Designing an antibody against a CENP-V/GFA domain-containing protein

A cysteine set in a loop is the most distinctive residue of our site, which lies on a CENP-V/GFA domain-containing protein. Around it sit leucines, phenylalanines and a scattering of polar and charged side chains.

The target: MSNIGSCLCHKVKFSVPCEIKTVYHCHCSLCRKQTGTGANAATLVKENQFKWLMGKEYVATYKKETGFTSSFCNRCGSPVPNKINGTNYMWIPLGLLEQPFKPDLKLNFCIESKHDWVVLGDAHKNFAHLPELEEFLKFFE

The starting antibody Fv: VH: EVQLQQSGPELEKPGASVKISCKASGYGSSMIQANWVKQSNGKSLEWIGNINSWFVKISYNQKFKGRATLTVDKSSSTAYMQLKSLTSEDSAVYYCARAGHDKDDFDYWGQGTTLTVSS VL: DIQMTQSPASLSASVGETVTITCRASKNIYDELAWYQQKQGKSPQLLVYNAFLLAEGVPSRFSGSGSGTQFSLKINSLQPEDFGSYYCQHTYKFPWTFGGGTKLEIK

Predicted starting complex, target first:
Amino acid sequence: MSNIGSCLCHKVKFSVPCEIKTVYHCHCSLCRKQTGTGANAATLVKENQFKWLMGKEYVATYKKETGFTSSFCNRCGSPVPNKINGTNYMWIPLGLLEQPFKPDLKLNFCIESKHDWVVLGDAHKNFAHLPELEEFLKFFE
Amino acid sequence: EVQLQQSGPELEKPGASVKISCKASGYGSSMIQANWVKQSNGKSLEWIGNINSWFVKISYNQKFKGRATLTVDKSSSTAYMQLKSLTSEDSAVYYCARAGHDKDDFDYWGQGTTLTVSS
Amino acid sequence: DIQMTQSPASLSASVGETVTITCRASKNIYDELAWYQQKQGKSPQLLVYNAFLLAEGVPSRFSGSGSGTQFSLKINSLQPEDFGSYYCQHTYKFPWTFGGGTKLEIK
């Protein structure tokens, strides 16, 4: 089943033609500042299971010196998918997905960095910090 | 509490190489972002480089590029810095320092490793 | 590269006095500046990050201020344990350079 996502202004669209089984919220400061909210709600999918449908020319990217990358629609500001450096995974912001879906696994990362006013949702696993990249990726296989 | 334990003092000759280790231990001890700093004459601090194993990026101060090599063994939470083609100017104390995944300031430092390069 | 100019290079003061150390960046680094304390024979320790935020466990007599290119570290009511060396460092762009240091000595 193909999952379709779009930014707020609908100029950027993408598809994820696979079942989304794992989702997460990350509470680190990079994720909070990227979204302007208490956490980043996202999933990862393999690069070969991701397609831009339209509007890639509206995607702008900010890169930190340390390697963090934030892609967004330059018309409306919505965070949009980007490739995770050094991997074959695409980062997918869940709020852009048009249709509801039911994941099997829900994770919270970096809860030690969470602001006190954030209400932590139900999850199968909670992590104080971000695990090593290889361990993190195994949740999305 | 995170602790960074560095390998012991090194005595080397000009032209040799040295590899200094830095092992993280304790709660939250992941070595995702490791930095190396040289302190000369007990005063001057120089940033050597950064290795970020999560974003898969290694960056060097140009002064050390080509001579310094940074690596991380994730399974042992140990960072390494290799410095080759040593000269007497490399005699210094070398620190490893950790920055968190999402922070760039150095919240934990190793105890330092003294390197003496003499003929 | 962004150069950090720290002053004074040394400073003598008595217990109970208030001292200020300054740091200037050659380019705008916004608030991406940290301060470290290094006691003799020890590793540096983080005091201040993001120019004005105290690291965990740092006494409130320490304060950082500034933005852009000019920054200060202020130590109110000096205690015996505050003597040592202080360094600023920017974390805006690589290389992450340090100031030349300030040695704070007992008068």
């Amino acid at each position: 089943m193909s999952n379709i996502g779009s930014c707020l202004c609908h100029k950027v669209k993408f598809s994820v033609p696979c079942e989304i089984k794992t989702v997460y919220h990350c509470h680190c400061s990079l994720c909070r500042k990227q979204t302007g909210t208490g956490a980043n709600a996202a999933t990862l999918v393999k690069e070969n299971q991701f397609k831009w449908l339209m509007g890639k020319e509206y995607v702008a990217t900010y890169k930190k010196e340390t390697g963090f990358t934030s892609s967004f629609c330059n018309r409306c500001g919505s965070p949009v998918p980007n490739k995770i450096n050094g991997t074959n995974y695409m980062w997918i912001p869940l709020g852009l997905l048009e249709q509801p879906f039911k994941p099997d696994l829900k994770l919270n990362f970096c809860i030690e960095s969470k602001h006190d006013w954030v209400v932590l949702g139900d999850a199968h696993k909670n992590f104080a910090h971000l695990p090593e990249l290889e361990e993190f990726l195994k949740f999305f296989e | 509490e995170v602790q960074l334990q560095q390998s012991g003092p090194e005595l080397e000759k000009p032209g040799a190489s040295v590899k200094i280790s830095c092992k993280a231990s304790g709660y939250g001890s992941s070595m995702i972002q490791a930095n190396w700093v040289k302190q000369s004459n007990g005063k001057s601090l120089e940033w050597i480089g950064n290795i970020n194993s999560w974003f898969v990026k290694i960056s060097y101060n140009q002064k050390f590029k080509g001579r310094a090599t940074l690596t991380v063994d994730k399974s042992s939470s140990t960072a390494y810095m290799q410095l080759k083609s040593l000269t007497s100017e490399d005699s210094a104390v070398y620190y490893c320092a950790r920055a968190g995944h999402d922070k760039d300031d150095f919240d934990y430092w190793g105890q330092g490793t003294t390197l003496t390069v003499s003929s | 590269d962004i150069q950090m100019t720290q002053s004074p290079a040394s400073l003598s003061a008595s217990v109970g006095e208030t001292v200020t150390i300054t740091c200037r960046a050659s380019k705008n680094i916004y608030d991406e500046l940290a301060w470290y304390q290094q006691k003799q024979g020890k590793s540096p320790q983080l005091l201040v990050y993001n120019a004005f935020l105290l690291a965990e466990g740092v006494p409130s007599r320490f304060s950082g201020s500034g933005s852009g290119t000019q920054f200060s570290l202020k130590i109110n009511s000096l205690q015996p344990e505050d003597f040592g060396s202080y360094y600023c460092q920017h974390t805006y762009k690589f290389p992450w350079t340090f100031g030349g240091g300030t040695k704070l000595e007992i008068k």

Every structure and effect here is computed rather than measured, with outcomes resting on how a model judges the predicted interface. Numbering is sequential along each chain. Antibody residues are marked VH or VL, and unmarked residues belong to the target. Each variant is compared with the reference, the best design so far.

1. How do VH F55N, VH D102M and VL F94N alter recognition of the target? Predicted recognition worsens sharply, and the reference stays. Originally VH F55, in CDR-H2, rests against L30, T66, G67 and F68, VH D102 hydrogen-bonds to S29, and VL F94 lies against E65. The variant cannot be placed with confidence, so its contacts are unknown. Losing two rings and a hydrogen-bonding carboxylate is plausibly costly, but we cannot divide the blame.

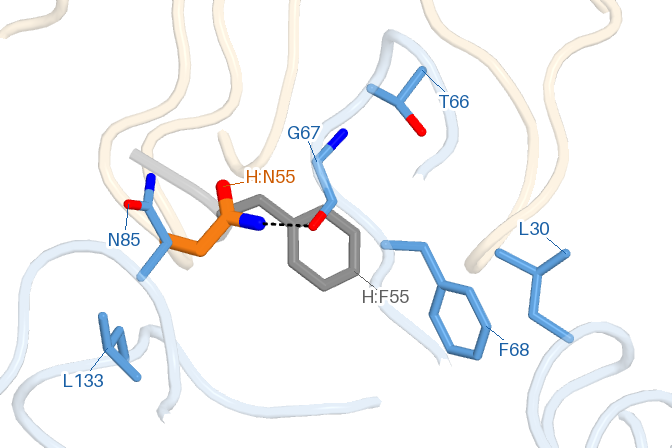
VH F55N beside target L30, T66, G67, F68 and N85, with the old side chain gray, the new one orange and target residues blue. Throughout, dashed lines are the polar contacts of just the one model drawn; the description keeps to bonds found in a majority of the models.

2. Are VH G28N, VH I32H and VH Q33N good or bad for binding? Good, the model predicts, and this becomes the reference. All three lie in CDR-H1. VH G28 only grazes H129, whereas asparagine has a side chain to lay against it. At VH 32, a marginal isoleucine gives way to a histidine that packs on L130 and hydrogen-bonds to E132. VH N33, like the glutamine, scarcely reaches T66. The gain probably reflects a closer fit to the loop from H129 to E132, though CDR-H2 also adds contacts.

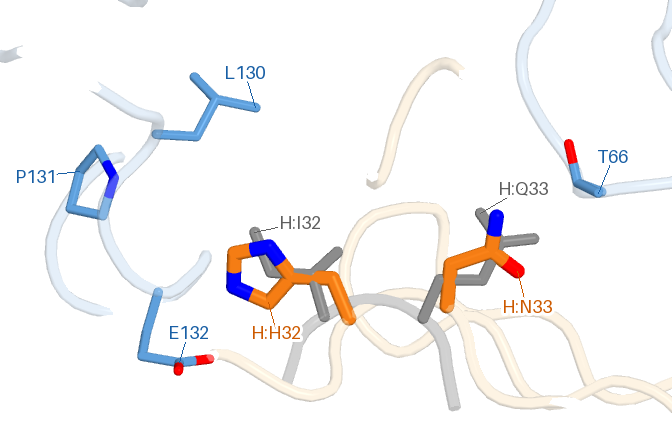
VH I32H and VH Q33N with target T66, L130, P131 and E132.

3. Is it true that a variant with VH S53T, VL L53R, VL A55K and VL T91V binds more poorly than the reference? No, it is predicted to bind more strongly, and we keep all four. VH S53 brushes L133, and threonine, with its extra methyl, brushes E132 as well. The VL positions, in CDR-L2 and CDR-L3, have no steady hold on the target before or after. The contacts do not explain this gain.

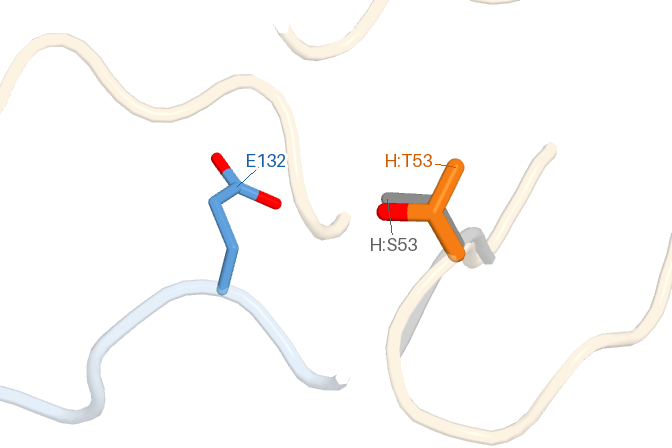
VH S53T near target E132.

4. Is a variant with VH N28E and VH V56G an upgrade or a downgrade? A large predicted downgrade, so we discard it. VH E28 keeps the packing on H129 and adds a hydrogen bond. But VH V56 lies against N85 and G86 and bonds to N85 through its backbone, and glycine does neither. VH F55 also loses its backbone bond to N85, and VH H32 leaves L130. A flexible glycine may loosen CDR-H2, although neither change is tested alone.

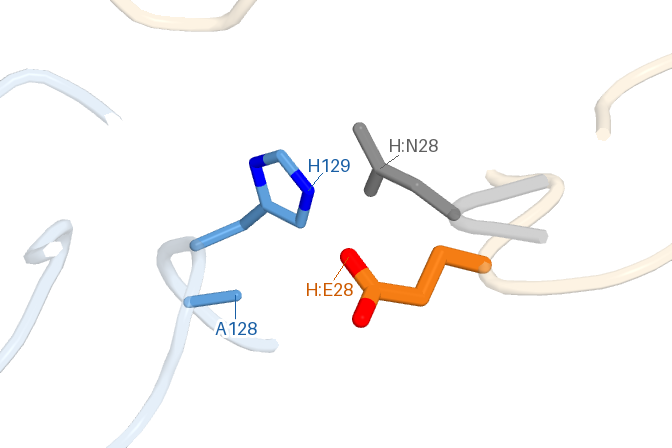
VH N28E beside target A128 and H129.

5. How do VH M31L and VH G100R alter recognition? Predicted recognition improves, and the pair joins the reference. Neither position, in CDR-H1 and CDR-H3 respectively, touches the target consistently with either residue. Replacing glycine can restrict a loop's motion, so the benefit may be indirect, but the contacts offer no explanation.

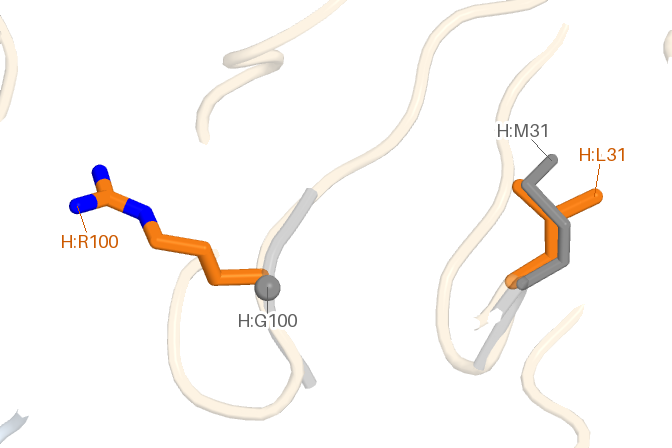
VH G100R and VH M31L, with no target residue close enough to draw.

6. Good or bad for binding: VH N28H, VH S30D, VH F55D and VL F94A? Very bad in the prediction, and none is kept. The model finds no reliable arrangement for the complex. In the reference, VH N28 hydrogen-bonds to H129, VH S30 skims E132, and VL F94 packs on E65. An aspartate at VH 30 could repel E132, while one at VH 55 would put charge where a ring meets the greasy L30 and F68. Either could hurt.

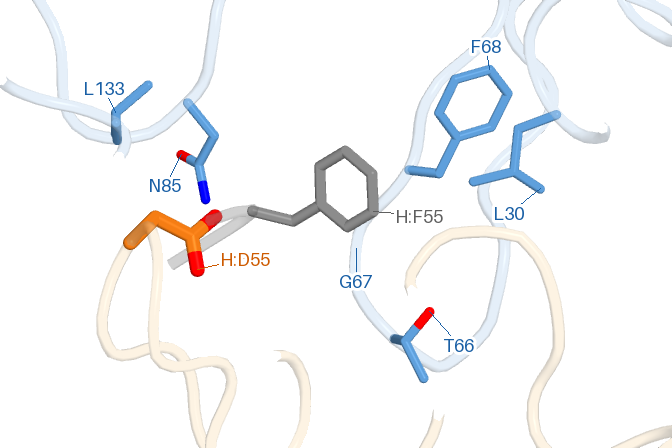
VH F55D, laid onto the earlier design's pose, with target L30, T66, G67, F68 and N85.

7. Should we expect poorer binding with VH K103E and VL W96Y? Yes, predicted binding is weaker, and the reference stands. In CDR-H3, VH K103 hardly reaches S29, while glutamate hydrogen-bonds to it. In CDR-L3, VL W96 packs on E65, while the smaller tyrosine merely grazes T66. Lost packing or the charge reversal may be responsible. Notice that new hydrogen bonds, including ones from VH H32 and VL F94, do not guarantee a better design.

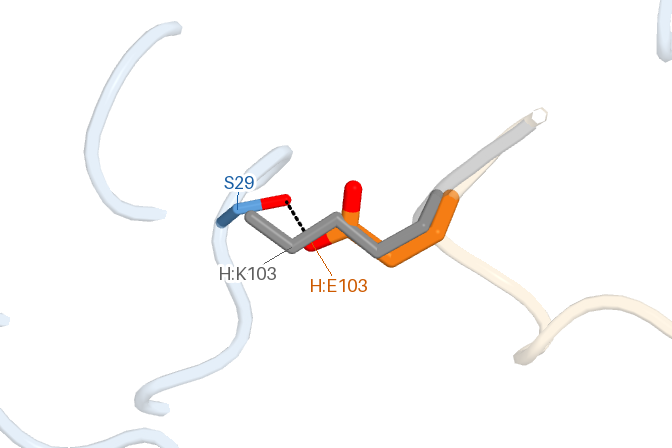
VH K103E beside target S29.

8. Upgrade or downgrade: VH S30D with VH F55I? A steep downgrade in the model, and we leave it behind. Again the complex has no trustworthy pose. Isoleucine is hydrophobic, but its branched shape may not replace a flat ring across L30, T66, G67 and F68. The aspartate near E132 remains a suspect too. Still, variants with asparagine, aspartate and isoleucine at VH 55 all fare very poorly, which suggests that the phenylalanine matters.

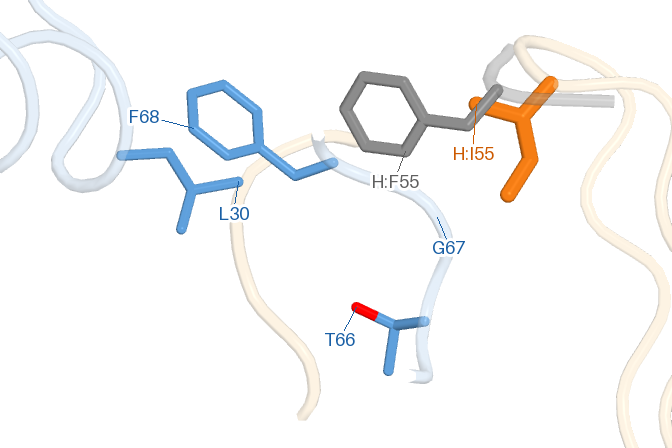
VH F55I with target L30, T66, G67 and F68.

9. What do VH N50S, VH N52Q and VH W54F do to recognition? It is predicted to worsen, so the reference holds. VH W54 packs on L130, L133 and F136 and hydrogen-bonds to the backbone of P131. Phenylalanine keeps those neighbours and adds E132, but it lacks the indole NH and loses the bond, a plausible cause of the decline. Meanwhile VH 50 gives up its faint touch on T66, and the longer VH Q52 settles against that threonine.

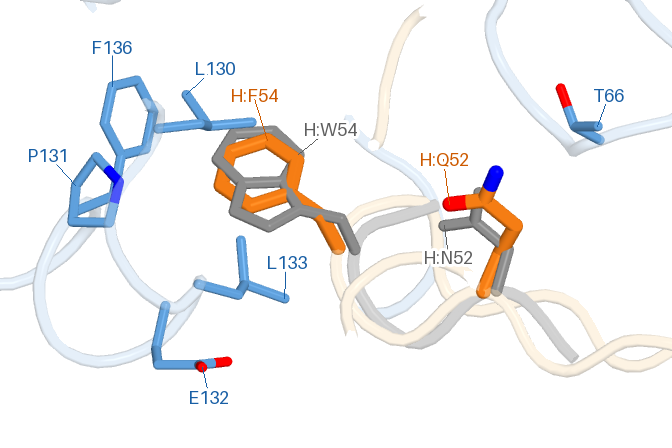
VH W54F and VH N52Q with target T66, L130, P131, E132, L133 and F136.

10. Are VH N50H and VL W96H good or bad for binding? Bad, as computed, and both are dropped. Histidine at VH 50 packs on T66, which asparagine only skims. Histidine at VL 96, however, loses the tryptophan's contact with E65, and VH K57 stops packing there too. Although VL F94 gains a backbone bond, the thinner cover over E65 may outweigh the additions.

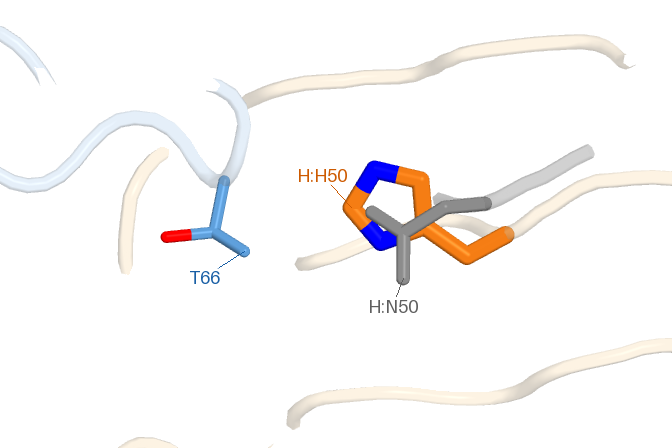
VH N50H beside target T66.

11. Does a variant with VH V56S, VH S59A, VH D102S and VL F94W bind more poorly than the reference? Yes, far more poorly in the prediction, and it goes no further. VH S56 only brushes N85, VH A59 loses a faint contact with E65, and VH K57 lets go of E65 and G67. VH S102 keeps its backbone bond to S29 but loses the aspartate's other bonds there and its packing on L30. VL W94 extends to T66, apparently too little to offset a weaker grip by two loops.

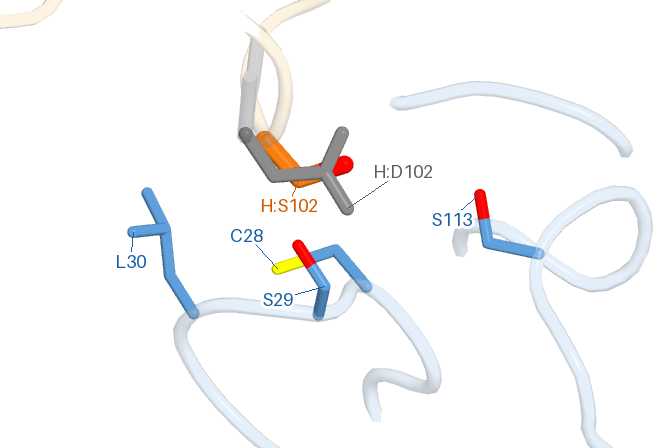
VH D102S with target C28, S29, L30 and S113.

12. Do VH Y27I, VH V56A and VH D102Y make an upgrade or a downgrade? A large computed downgrade, leaving the reference in place. VH Y27 packs on H129 and hydrogen-bonds to it, and isoleucine does neither. VH A56, like glycine and serine before it, loses the valine's hold on N85 and G86. VH Y102 reaches C110 and bonds to S113, yet keeps only its backbone bond to S29. The longer reach seemingly cannot repay these losses.

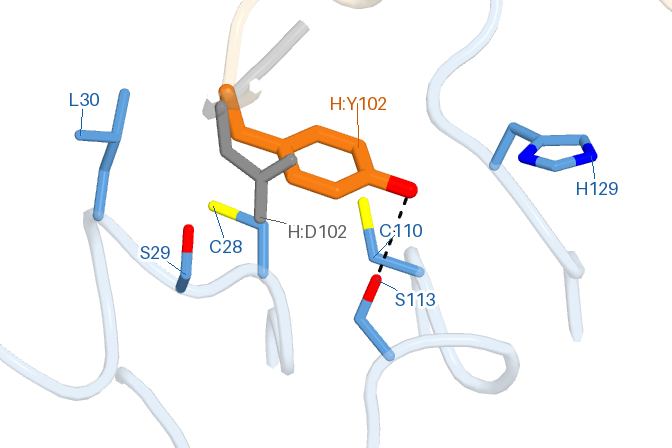
VH D102Y with target C28, S29, L30, C110, S113 and H129.

13. How do VH N28L, VH H32Y and VH S59N alter recognition? Predicted recognition falls steeply, and we keep none of them. VH L28 still touches H129 but cannot supply the asparagine's hydrogen bond. VH Y32 trades packing on L130 for a bond to its backbone, and VH N59 gains a bond to the backbone of E65. Elsewhere, VH D104 loses its salt bridge with K64 and VH K57 its packing on E65, so the cost may be spread across the interface.

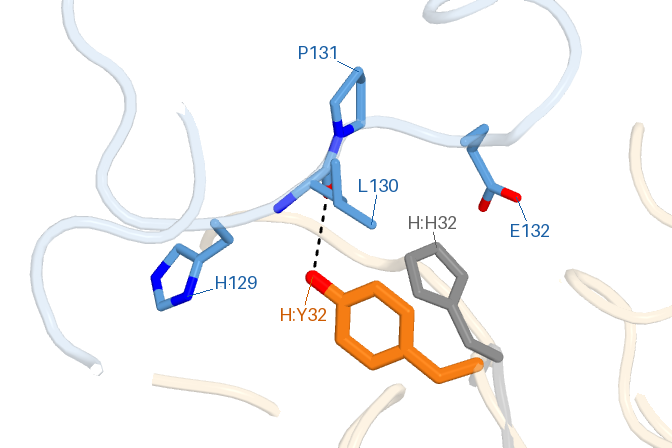
VH H32Y with target H129, L130, P131 and E132.

14. Good or bad for binding: VH S30N, VL K93R and VL W96L? Bad, by prediction, and the reference remains. The first two positions stay at the fringes of E132 and E65 respectively. VL L96 loses the tryptophan's packing on E65, as does VH K57, and the salt bridge to K64 disappears, despite some gains by VH H32 and VL F94. Each smaller residue tried at VL 96 accompanies a decline, hinting that the broad indole is useful.

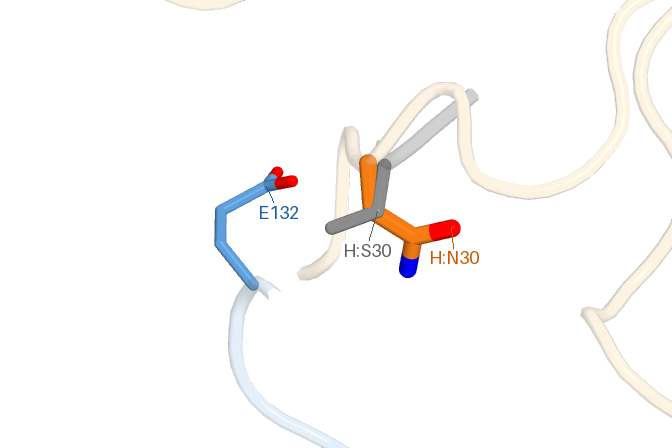
VH S30N near target E132.

The best design is therefore variant 5, with a confidently modelled interface and far better predicted binding than the start. It carries VH G28N, M31L, I32H, Q33N, S53T and G100R, with VL L53R, A55K and T91V.

Its sequence: VH: EVQLQQSGPELEKPGASVKISCKASGYNSSLHNANWVKQSNGKSLEWIGNINTWFVKISYNQKFKGRATLTVDKSSSTAYMQLKSLTSEDSAVYYCARARHDKDDFDYWGQGTTLTVSS VL: DIQMTQSPASLSASVGETVTITCRASKNIYDELAWYQQKQGKSPQLLVYNAFRLKEGVPSRFSGSGSGTQFSLKINSLQPEDFGSYYCQHVYKFPWTFGGGTKLEIK

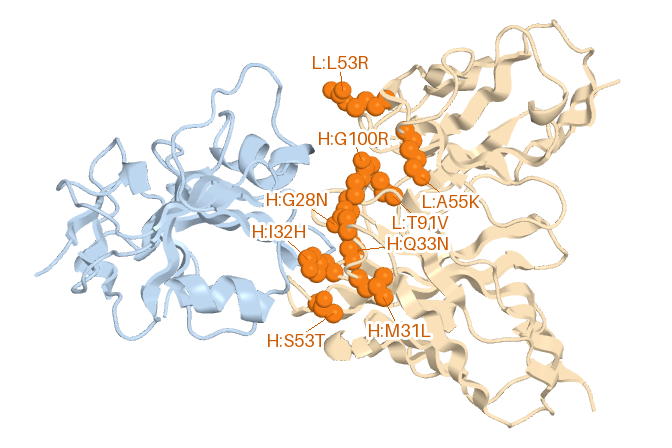
The final complex, with the target pale blue, the binder pale orange and side chains that differ from the start as orange spheres.

So what does this target want? Since the changes come in groups, each preference is an inference. The predictions favor an aromatic pair in CDR-H2: tryptophan at VH 54 for L130, L133, F136 and the P131 backbone, and phenylalanine at VH 55 for L30 and the stretch from T66 to F68. Beside them, they favor valine at VH 56 against N85 and G86.

On the other target loop, they favor hydrogen-bonding side chains, VH Y27 and VH N28, at H129, with VH H32 against L130. In CDR-H3, VH H101 covers C28 and L130, and the aspartates at VH 102 and VH 104 suit S29 and K64 respectively. VH K57, VL F94 and VL W96 enclose E65.

The predictions argue against removing the ring at VH 55, shrinking VH 56 or VL 96, replacing VH D102, and perhaps placing an acid at VH 30 near E132. Above all, they discourage giving up these established contacts for a new hydrogen bond elsewhere.